The target was an Hpt domain-containing protein from Brevundimonas.

Target sequence: MSADALEPLRLRFRQRAGEESRHLADALARGDISEIERLAHGLAGVAGLFGFADIGALALEIDGEFARGEALSLDKVRALIIALEGLSPYS

Starting nanobody, numbered sequentially along the chain: EVQLLESGGGLVQAGDSLRLSCAASGRTVDDLYMGWFRQAPGKEREFVAAILPKEDLTYYADSVKGRFTISRDNAKNTVYLQMNSLKPEDTAIYYCAAGGVPGSGNVRKPEDYDYWGQGTQVTVSS

Co-folded model of the target and the binder:
């Protein structure tokens, strides 16, 4: 697949990144741990494919910790929020 | 399996402070999200405060924010609820609760906690 074919997908991901960041931050503020898992799982499935490797890796780590029954890593969740916010053109 | 034992309840006057303790056994409190709930006569059990495992991130009901503080002492395997500026409206049985499974819920929902103590009565007279 050529780099040109992926560019519309990358743009759409960037355009939505701020919303994803706010959803994660809101879920963390509410203590809604299952919503954090859902959001990280969705990001883990797509971010790496669109070339956002750092976001994809963080999301995969968080999702994997949930799958193994491990405690929420606040540092990783905060890093994911920051990375998504930094990607958004409207942050 | 986790067992929880609350203590520190009692009768106090409005404006007083009281500290509740929740001693845990079976698992370390740093591996569980821990919460305090309360139930007044004729009312449903309501969320008071919670603290996340491994972190000191805390959550509070709006009615207690600024007056109550949840904390954890890993050496004693105990969670505390420091209650300041108590009001007659704070009168209730206070329950300690623990949930140990990530992705199992919302810290504010009693149905998302797996383990519960027997409760300790707090009565605040005017």
């Amino acid at each position: 697949m050529s780099a040109d074919a992926l560019e519309p997908l990358r743009l759409r991901f960037r355009q939505r990144a701020g919303e994803e960041s706010r959803h994660l931050a809101d879920a963390l503020a509410r203590g809604d741990i299952s919503e954090i898992e859902r959001l990280a799982h969705g990001l883990a499935g797509v971010a790496g494919l669109f070339g956002f490797a750092d976001i994809g890796a963080l999301a995969l780590e968080i999702d994997g910790e949930f799958a193994r029954g491990e405690a929420l890593s606040l540092d990783k969740v905060r890093a994911l929020i920051i990375a998504l916010e930094g990607l958004s053109p409207y942050s | 399996e986790v067992q929880l034992l609350e203590s520190g309840g009692g009768l106090v006057q409005a404006g007083d402070s009281l500290r509740l303790s929740c001693a845990a056994s079976g698992r370390t409190v740093d591996d569980l999200y821990m919460g305090w709930f309360r139930q007044a006569p004729g009312k449903e059990r309501e969320f008071v405060a919670a603290i996340l495992p491994k972190e000191d991130l805390t959550y509070y009901a709006d009615s207690v924010k600024g007056r109550f503080t949840i904390s954890r002492d890993n050496a004693k395997n105990t969670v505390y609820l420091q209650m300041n500026s108590l009001k007659p409206e704070d009168t209730a049985i206070y329950y300690c609760a623990a949930g140990g499974v990530p992705g199992s819920g919302n810290v504010r929902k009693p149905e998302d906690y797996d383990y519960w103590g027997q409760g300790t009565q707090v009565t605040v007279s005017s």

All structures and binding outcomes here are predictions, with no experimental measurements behind them.

## Trial 1: position 106

With arginine in place of the binder's Asn106, in CDR3, predicted affinity decreased relative to the starting design. Asn106 had rested against the target's Asp32. Although arginine offered an opposite charge, the variant could not be placed reliably on the target.

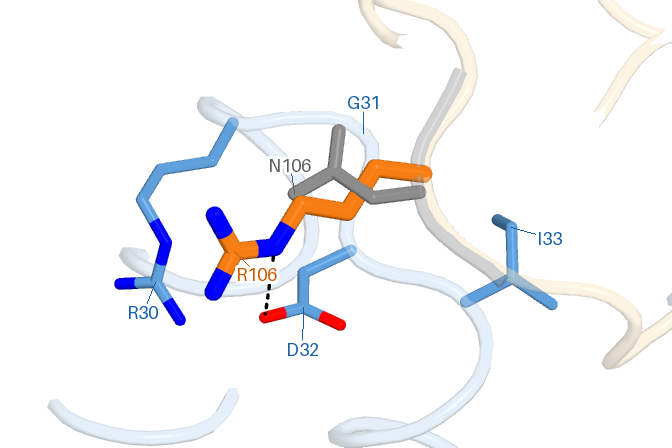
Arginine (orange) in place of Asn106 (gray), with target residues Arg30 to Ile33 (blue). The close-ups each come from a single predicted structure, whose polar contacts are dashed; the discussion ignores those that don't recur across predictions.

## Trial 2: positions 59 and 105

My read on methionine in place of Tyr59, in CDR2, plus glutamine in place of Gly105, in CDR3, was a large predicted loss in affinity. Tyr59 had hydrogen-bonded to the target's Leu28 backbone and covered Ala29, Arg30 and Gly31. Gly105 had paired with the backbone of target Ile33 and Ser34. No dependable binding arrangement emerged, and either change could have been responsible.

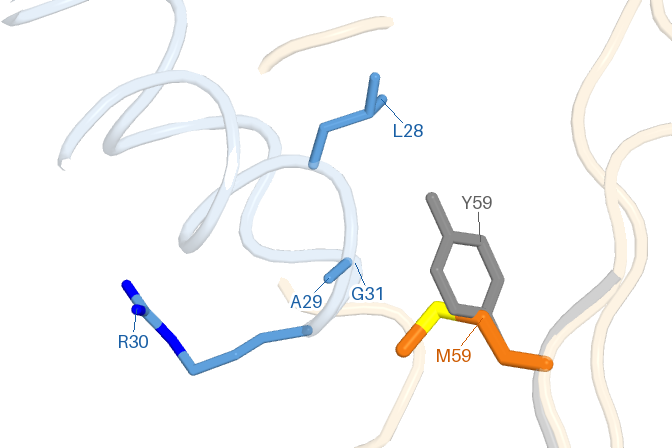
Methionine in place of Tyr59, overlaid on the earlier pose, with target Leu28 to Gly31.

## Trial 3: position 106

The variant with aspartate in place of Asn106 showed reduced binding in the prediction, and its position on the target was uncertain. Repulsion from the target's Asp32 was plausible, but arginine had also lost ground, suggesting that this spot suited a compact, neutral side chain.

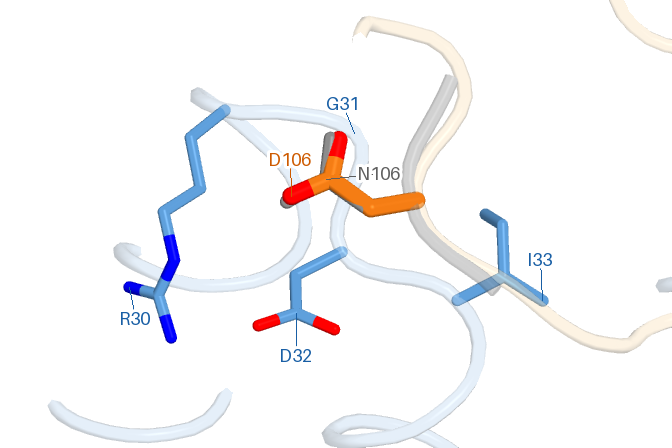
Aspartate in place of Asn106, with target Arg30 to Ile33.

## Trial 4: position 101

Threonine in place of Val101, in CDR3, made the binder stickier in the model, and this variant became the current lead. The change added a hydroxyl while keeping the branched shape. Neither residue touched the target consistently, so the contacts did not explain the gain.

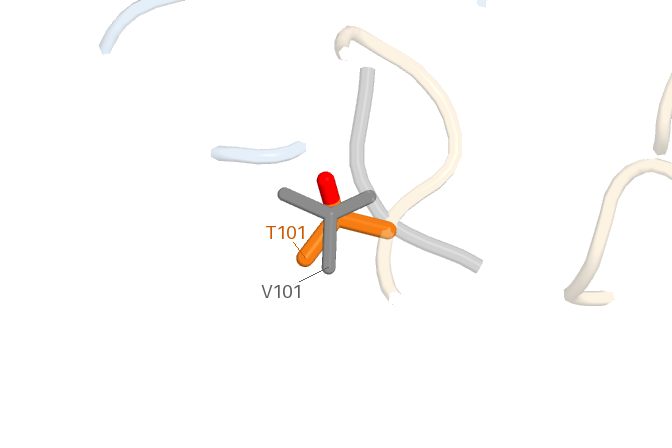
Threonine in place of Val101, with no target residue near enough to draw.

## Trial 5: position 102

With arginine in place of Pro102, predicted affinity increased relative to the current lead, and the change was kept. Proline had lain against the target's Glu70 and Ala71, whereas the long, positive arginine formed a salt bridge with target Glu37. The binder's Ser104 also gained a hydrogen bond to Glu37 and contact with target Phe66. These gains apparently outweighed a lost hydrogen bond from binder Gly105 to target Ser34, and the approach of binder Glu55 to the similarly charged target Asp75.

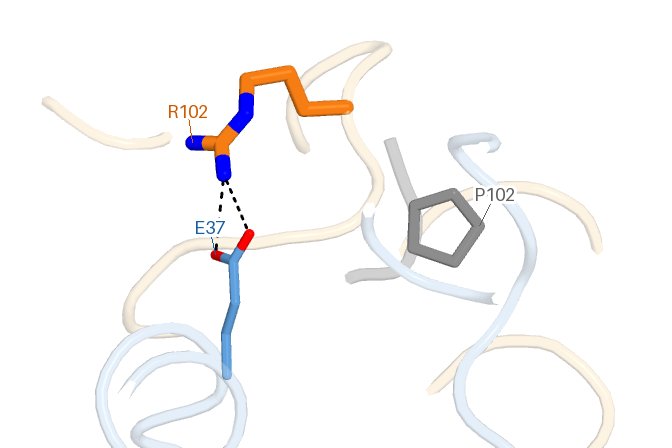
Arginine in place of Pro102, with target Glu37 and the old binder overlaid on the new pose.

## Trial 6: position 59

I read phenylalanine in place of Tyr59 as a large loss in predicted affinity. The change removed the hydroxyl that could bond to the target's Leu28 backbone, and the model no longer settled on a pose. In this sequence context, the ring alone seemed insufficient.

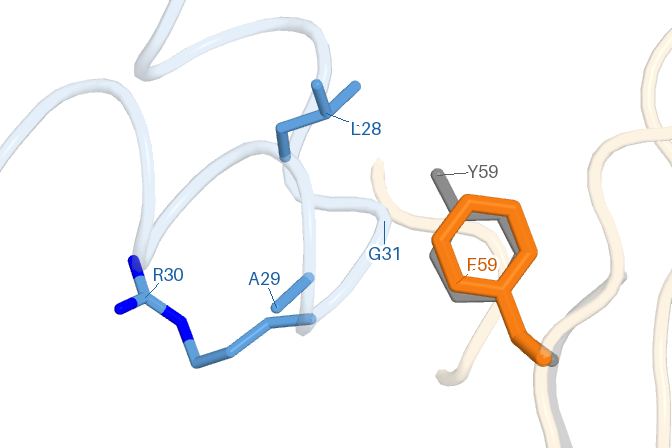
Phenylalanine in place of Tyr59, with target Leu28 to Gly31.

## Trial 7: position 104

The variant with glycine in place of Ser104 showed weaker predicted binding. Serine had hydrogen-bonded to the target's Glu37 and touched Phe66, while glycine only grazed that surface. Losing a hydroxyl beside a carboxylate was a likely cost, perhaps along with a looser loop.

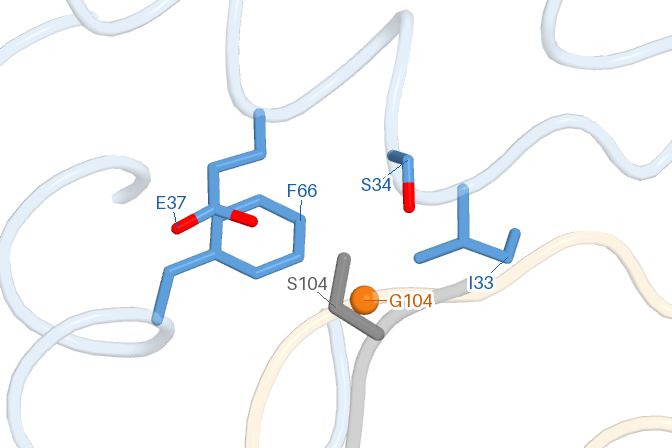
Glycine in place of Ser104, with target Ile33, Ser34, Glu37 and Phe66.

## Trial 8: positions 59 and 99

Phenylalanine in place of Tyr59, together with arginine in place of Gly99 in CDR3, rendered the binder stickier in the model, and both were carried forward. Phe59 still covered the target's Ala29 to Gly31, without the bond to Leu28. Position 99 made no persistent target contact before or after.

Elsewhere, binder Glu55 and Thr101 gained hydrogen bonds to the backbone of target Leu74 and Gly69, respectively, and Glu55 no longer crowded target Asp75. Binder Tyr33 took over from Leu52 against target Ile33, while Ser104 left target Phe66. Since Phe59 alone had fared badly on the same lead, Arg99 made the difference, possibly by reshaping CDR3.

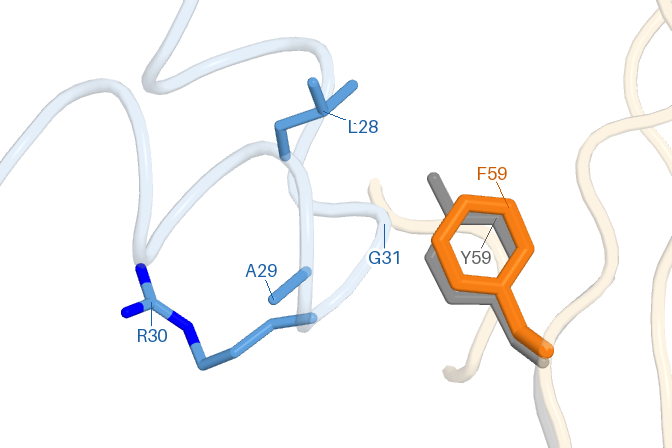
Phenylalanine in place of Tyr59, with target Leu28 to Gly31.

## Trial 9: positions 54 and 55

With leucine in place of Lys54 and tyrosine in place of Glu55, both in CDR2, predicted affinity fell far below that of the current lead. Lys54 had touched the target's Ala71, and Glu55 had leaned on Leu74 and bonded to its backbone. The more hydrophobic pair gave no trustworthy pose, and their separate effects remained unknown.

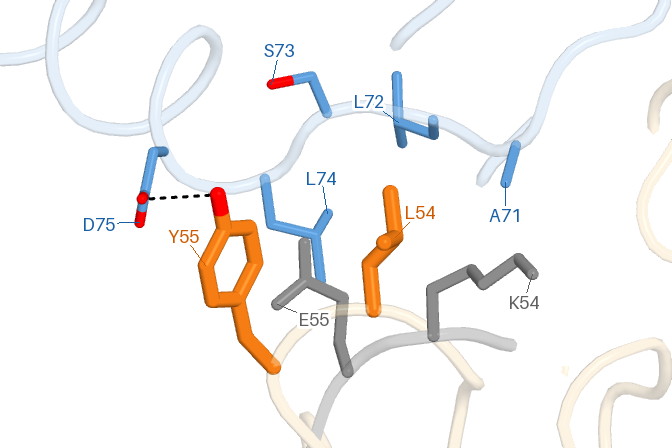
Leucine in place of Lys54 and tyrosine in place of Glu55, with target Ala71 to Asp75.

## Trial 10: positions 57 and 114

My read on methionine in place of Leu57, in CDR2, plus asparagine in place of Asp114, in CDR3, was a gain in predicted affinity, and the pair entered the current lead. Methionine met the same hydrophobic target residues as leucine, Leu28 and Leu74. Position 114 lost a negative charge but had no lasting target contact in either form. The contacts gave no reason to credit one change over the other.

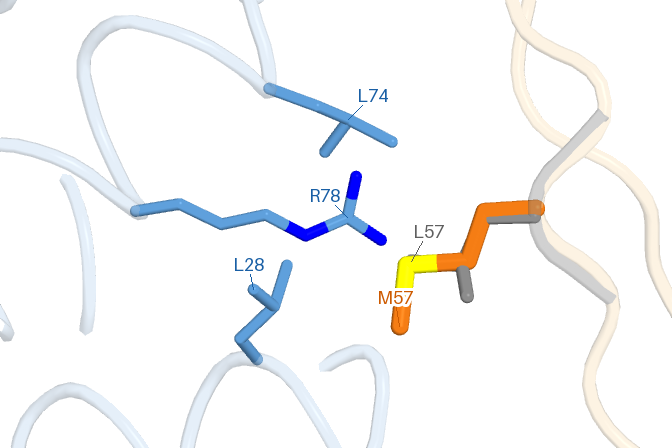
Methionine in place of Leu57, with target Leu28, Leu74 and Arg78.

## Trial 11: positions 52 and 53

The variant with isoleucine in place of Leu52 and leucine in place of Pro53 showed greatly reduced binding in the prediction. Ile52 still touched the target's Leu74, but Leu53 lost proline's contact with Ala71. Binder Lys54 also left Ala71, and binder Tyr33 left target Ile33. Binder Glu55 lost its bond to Leu74 and neared target Asp75 again. Such widespread losses suggested that one or both changes had disturbed the shape of CDR2.

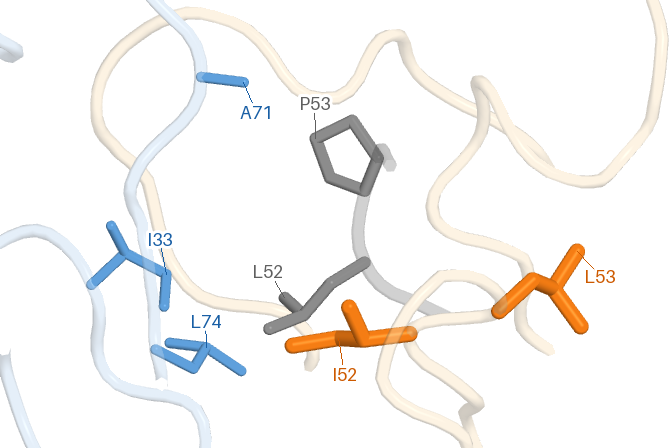
Isoleucine in place of Leu52 and leucine in place of Pro53, with target Ile33, Ala71 and Leu74.

## Trial 12: positions 104 and 108

Isoleucine in place of Ser104 and tyrosine in place of Arg108 left the modelled binder much less sticky. Ser104 had touched the target's Ser34 and hydrogen-bonded to Glu37, while Arg108 had bonded to the backbone of target Arg30. Both replacements merely brushed the target. Losing these polar links probably mattered, though the cost could not be divided between them.

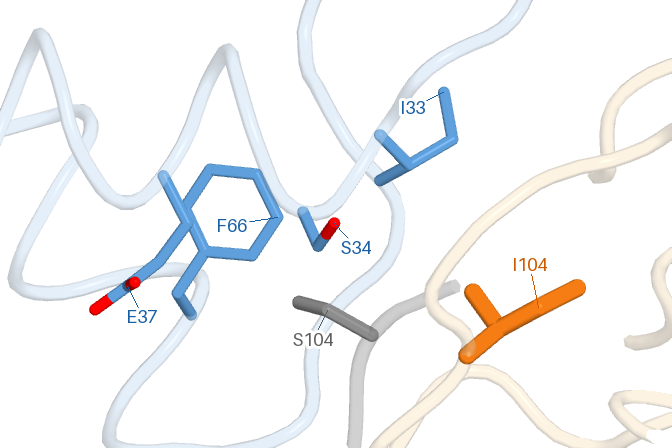
Isoleucine in place of Ser104, with target Ile33, Ser34, Glu37 and Phe66.

## Trial 13: position 105

With tyrosine in place of Gly105, predicted affinity decreased sharply. The backbone bonds to the target's Ile33 and Ser34 survived, and the ring added contact with Ile33. However, binder Lys54 lost target Ala71 and binder Ser104 lost its packing against Ser34. The extra bulk may have shifted the binder, or the loop may have needed glycine's backbone freedom.

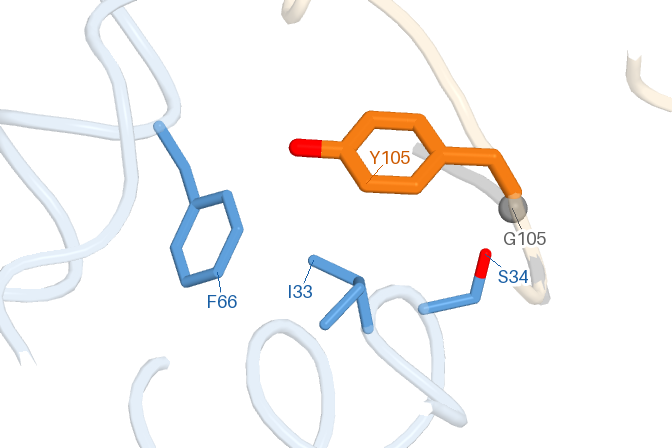
Tyrosine in place of Gly105, with target Ile33, Ser34 and Phe66.

## Trial 14: position 105

I read phenylalanine in place of Gly105 as a predicted loss in affinity, though a smaller one than with tyrosine. It likewise kept the backbone bonds and touched the target's Ile33, while binder Lys54 again left target Ala71. For both rings, added hydrophobic contact apparently did not repay the loss of glycine.

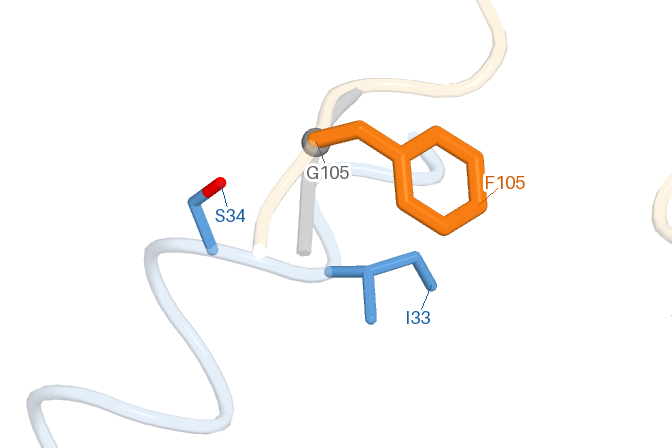
Phenylalanine in place of Gly105, with target Ile33 and Ser34.

## Trial 15: positions 57 and 59

The variant with leucine in place of Met57 and tyrosine in place of Phe59 showed essentially unchanged predicted binding, so the current lead stayed. Leu57 touched the target's Leu28 and Leu74 as methionine had, and Tyr59 regained its bond to the Leu28 backbone. The hydroxyl seemed dispensable in this context, unless the two changes offset each other.

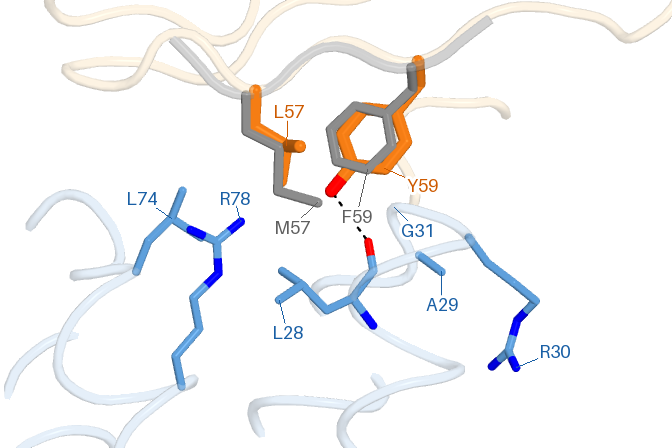
Leucine in place of Met57 and tyrosine in place of Phe59, with target Leu28 to Gly31, Leu74 and Arg78.

## Trial 16: positions 101 and 105

Asparagine in place of Thr101 and glutamine in place of Gly105 rendered the binder far less sticky in the model. Asn101 stayed against the target's Glu70 and Ala71 but lost threonine's bond to the Gly69 backbone. Gln105 kept the backbone bonds to target Ile33 and Ser34. Either the missing bond or the added side chain at 105 could have contributed.

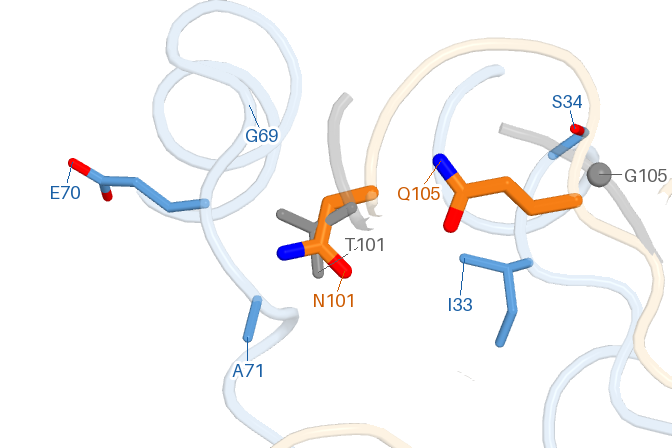
Asparagine in place of Thr101 and glutamine in place of Gly105, with target Ile33, Ser34 and Gly69 to Ala71.

## Trial 17: position 101

With alanine in place of Thr101, predicted affinity decreased relative to the current lead. Alanine retained contact with the target's Ala71 but lost Glu70 and the hydrogen bond to Gly69. Together with threonine's earlier advantage over valine, this pointed to a role for the hydroxyl.

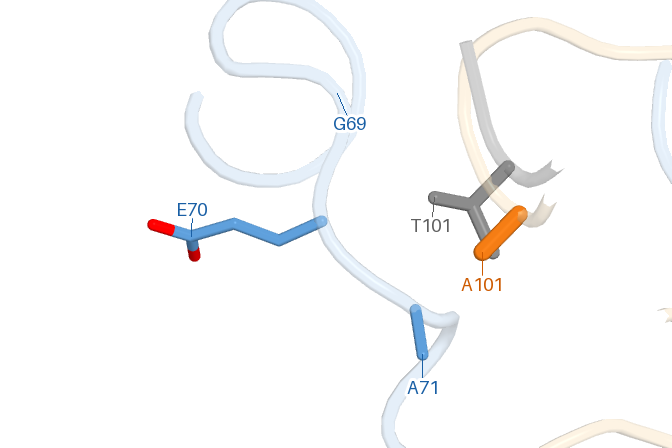
Alanine in place of Thr101, with target Gly69, Glu70 and Ala71.

## Trial 18: position 33

My read on leucine in place of the binder's Tyr33, in CDR1, was a large predicted loss in affinity. Tyrosine had rested on the target's Ile33, whereas leucine held no regular contact, and binder Ser104 stopped packing against target Ser34. Leucine was hydrophobic but probably lacked the ring's reach.

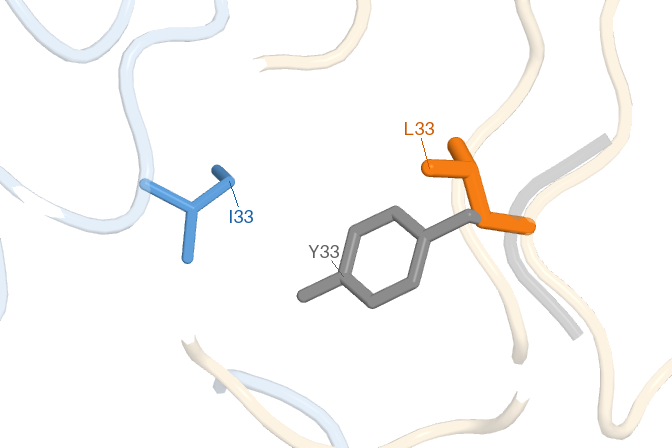
Leucine in place of binder Tyr33, with target Ile33.

## Trial 19: positions 52 and 99

The variant with arginine in place of Leu52 and methionine in place of Arg99 showed much weaker predicted binding. Leu52 had sat against the target's Leu74, while Arg99 had only skimmed target Ile33. No convincing pose remained. A charge beside hydrophobic Leu74, the loss of Arg99's indirect support, or both could have explained it.

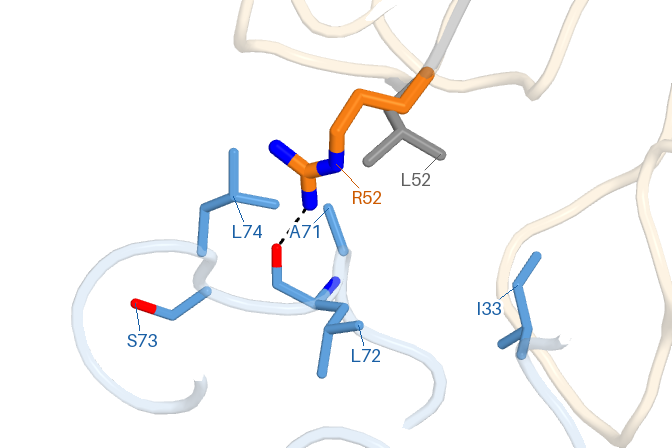
Arginine in place of Leu52, with target Ile33 and Ala71 to Leu74.

## The overall best design

The lead from trial 10 was the best, with far stronger predicted binding than the start and a confidently modelled interface. It carried Met57, Phe59, Arg99, Thr101, Arg102 and Asn114.

Final sequence: EVQLLESGGGLVQAGDSLRLSCAASGRTVDDLYMGWFRQAPGKEREFVAAILPKEDMTFYADSVKGRFTISRDNAKNTVYLQMNSLKPEDTAIYYCAARGTRGSGNVRKPEDYNYWGQGTQVTVSS

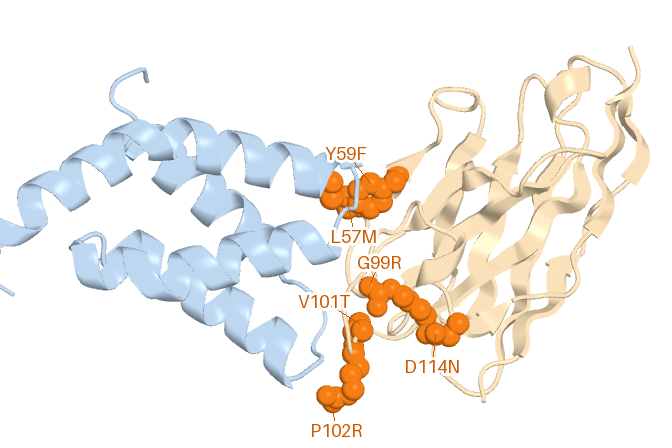
The final complex, with the target pale blue, the binder pale orange and the changed side chains as orange spheres.

## What the target wanted

The predictions favored a CDR3 that read the target's backbone, with binder Gly105 pairing with Ile33 and Ser34, Val107 with Gly31, and Arg108 bonding to Arg30. They preferred glycine at 105, neutral asparagine at 106 beside target Asp32, and small hydroxyl side chains at 101 and 104, facing target Gly69 and Glu37. Arginine was favored at 102, although in the final model it lay against Gly69 without its earlier salt bridge. Arg99 appeared to help indirectly.

Outside CDR3, the models favored binder Tyr33 against target Ile33, hydrophobic residues at 52 and 57 against target Leu74, and an aromatic ring at 59 over target Ala29 to Gly31. Phenylalanine served there once Arg99 was present. Binder Pro53, Lys54 and Glu55, which held the target's Ala71 and Leu74, seemed best retained, though they were changed only in paired trials.

The predictions argued against bulk at 105, either charge at 106, removing the hydroxyls at 101 or 104, and shortening the binder's Tyr33 to leucine.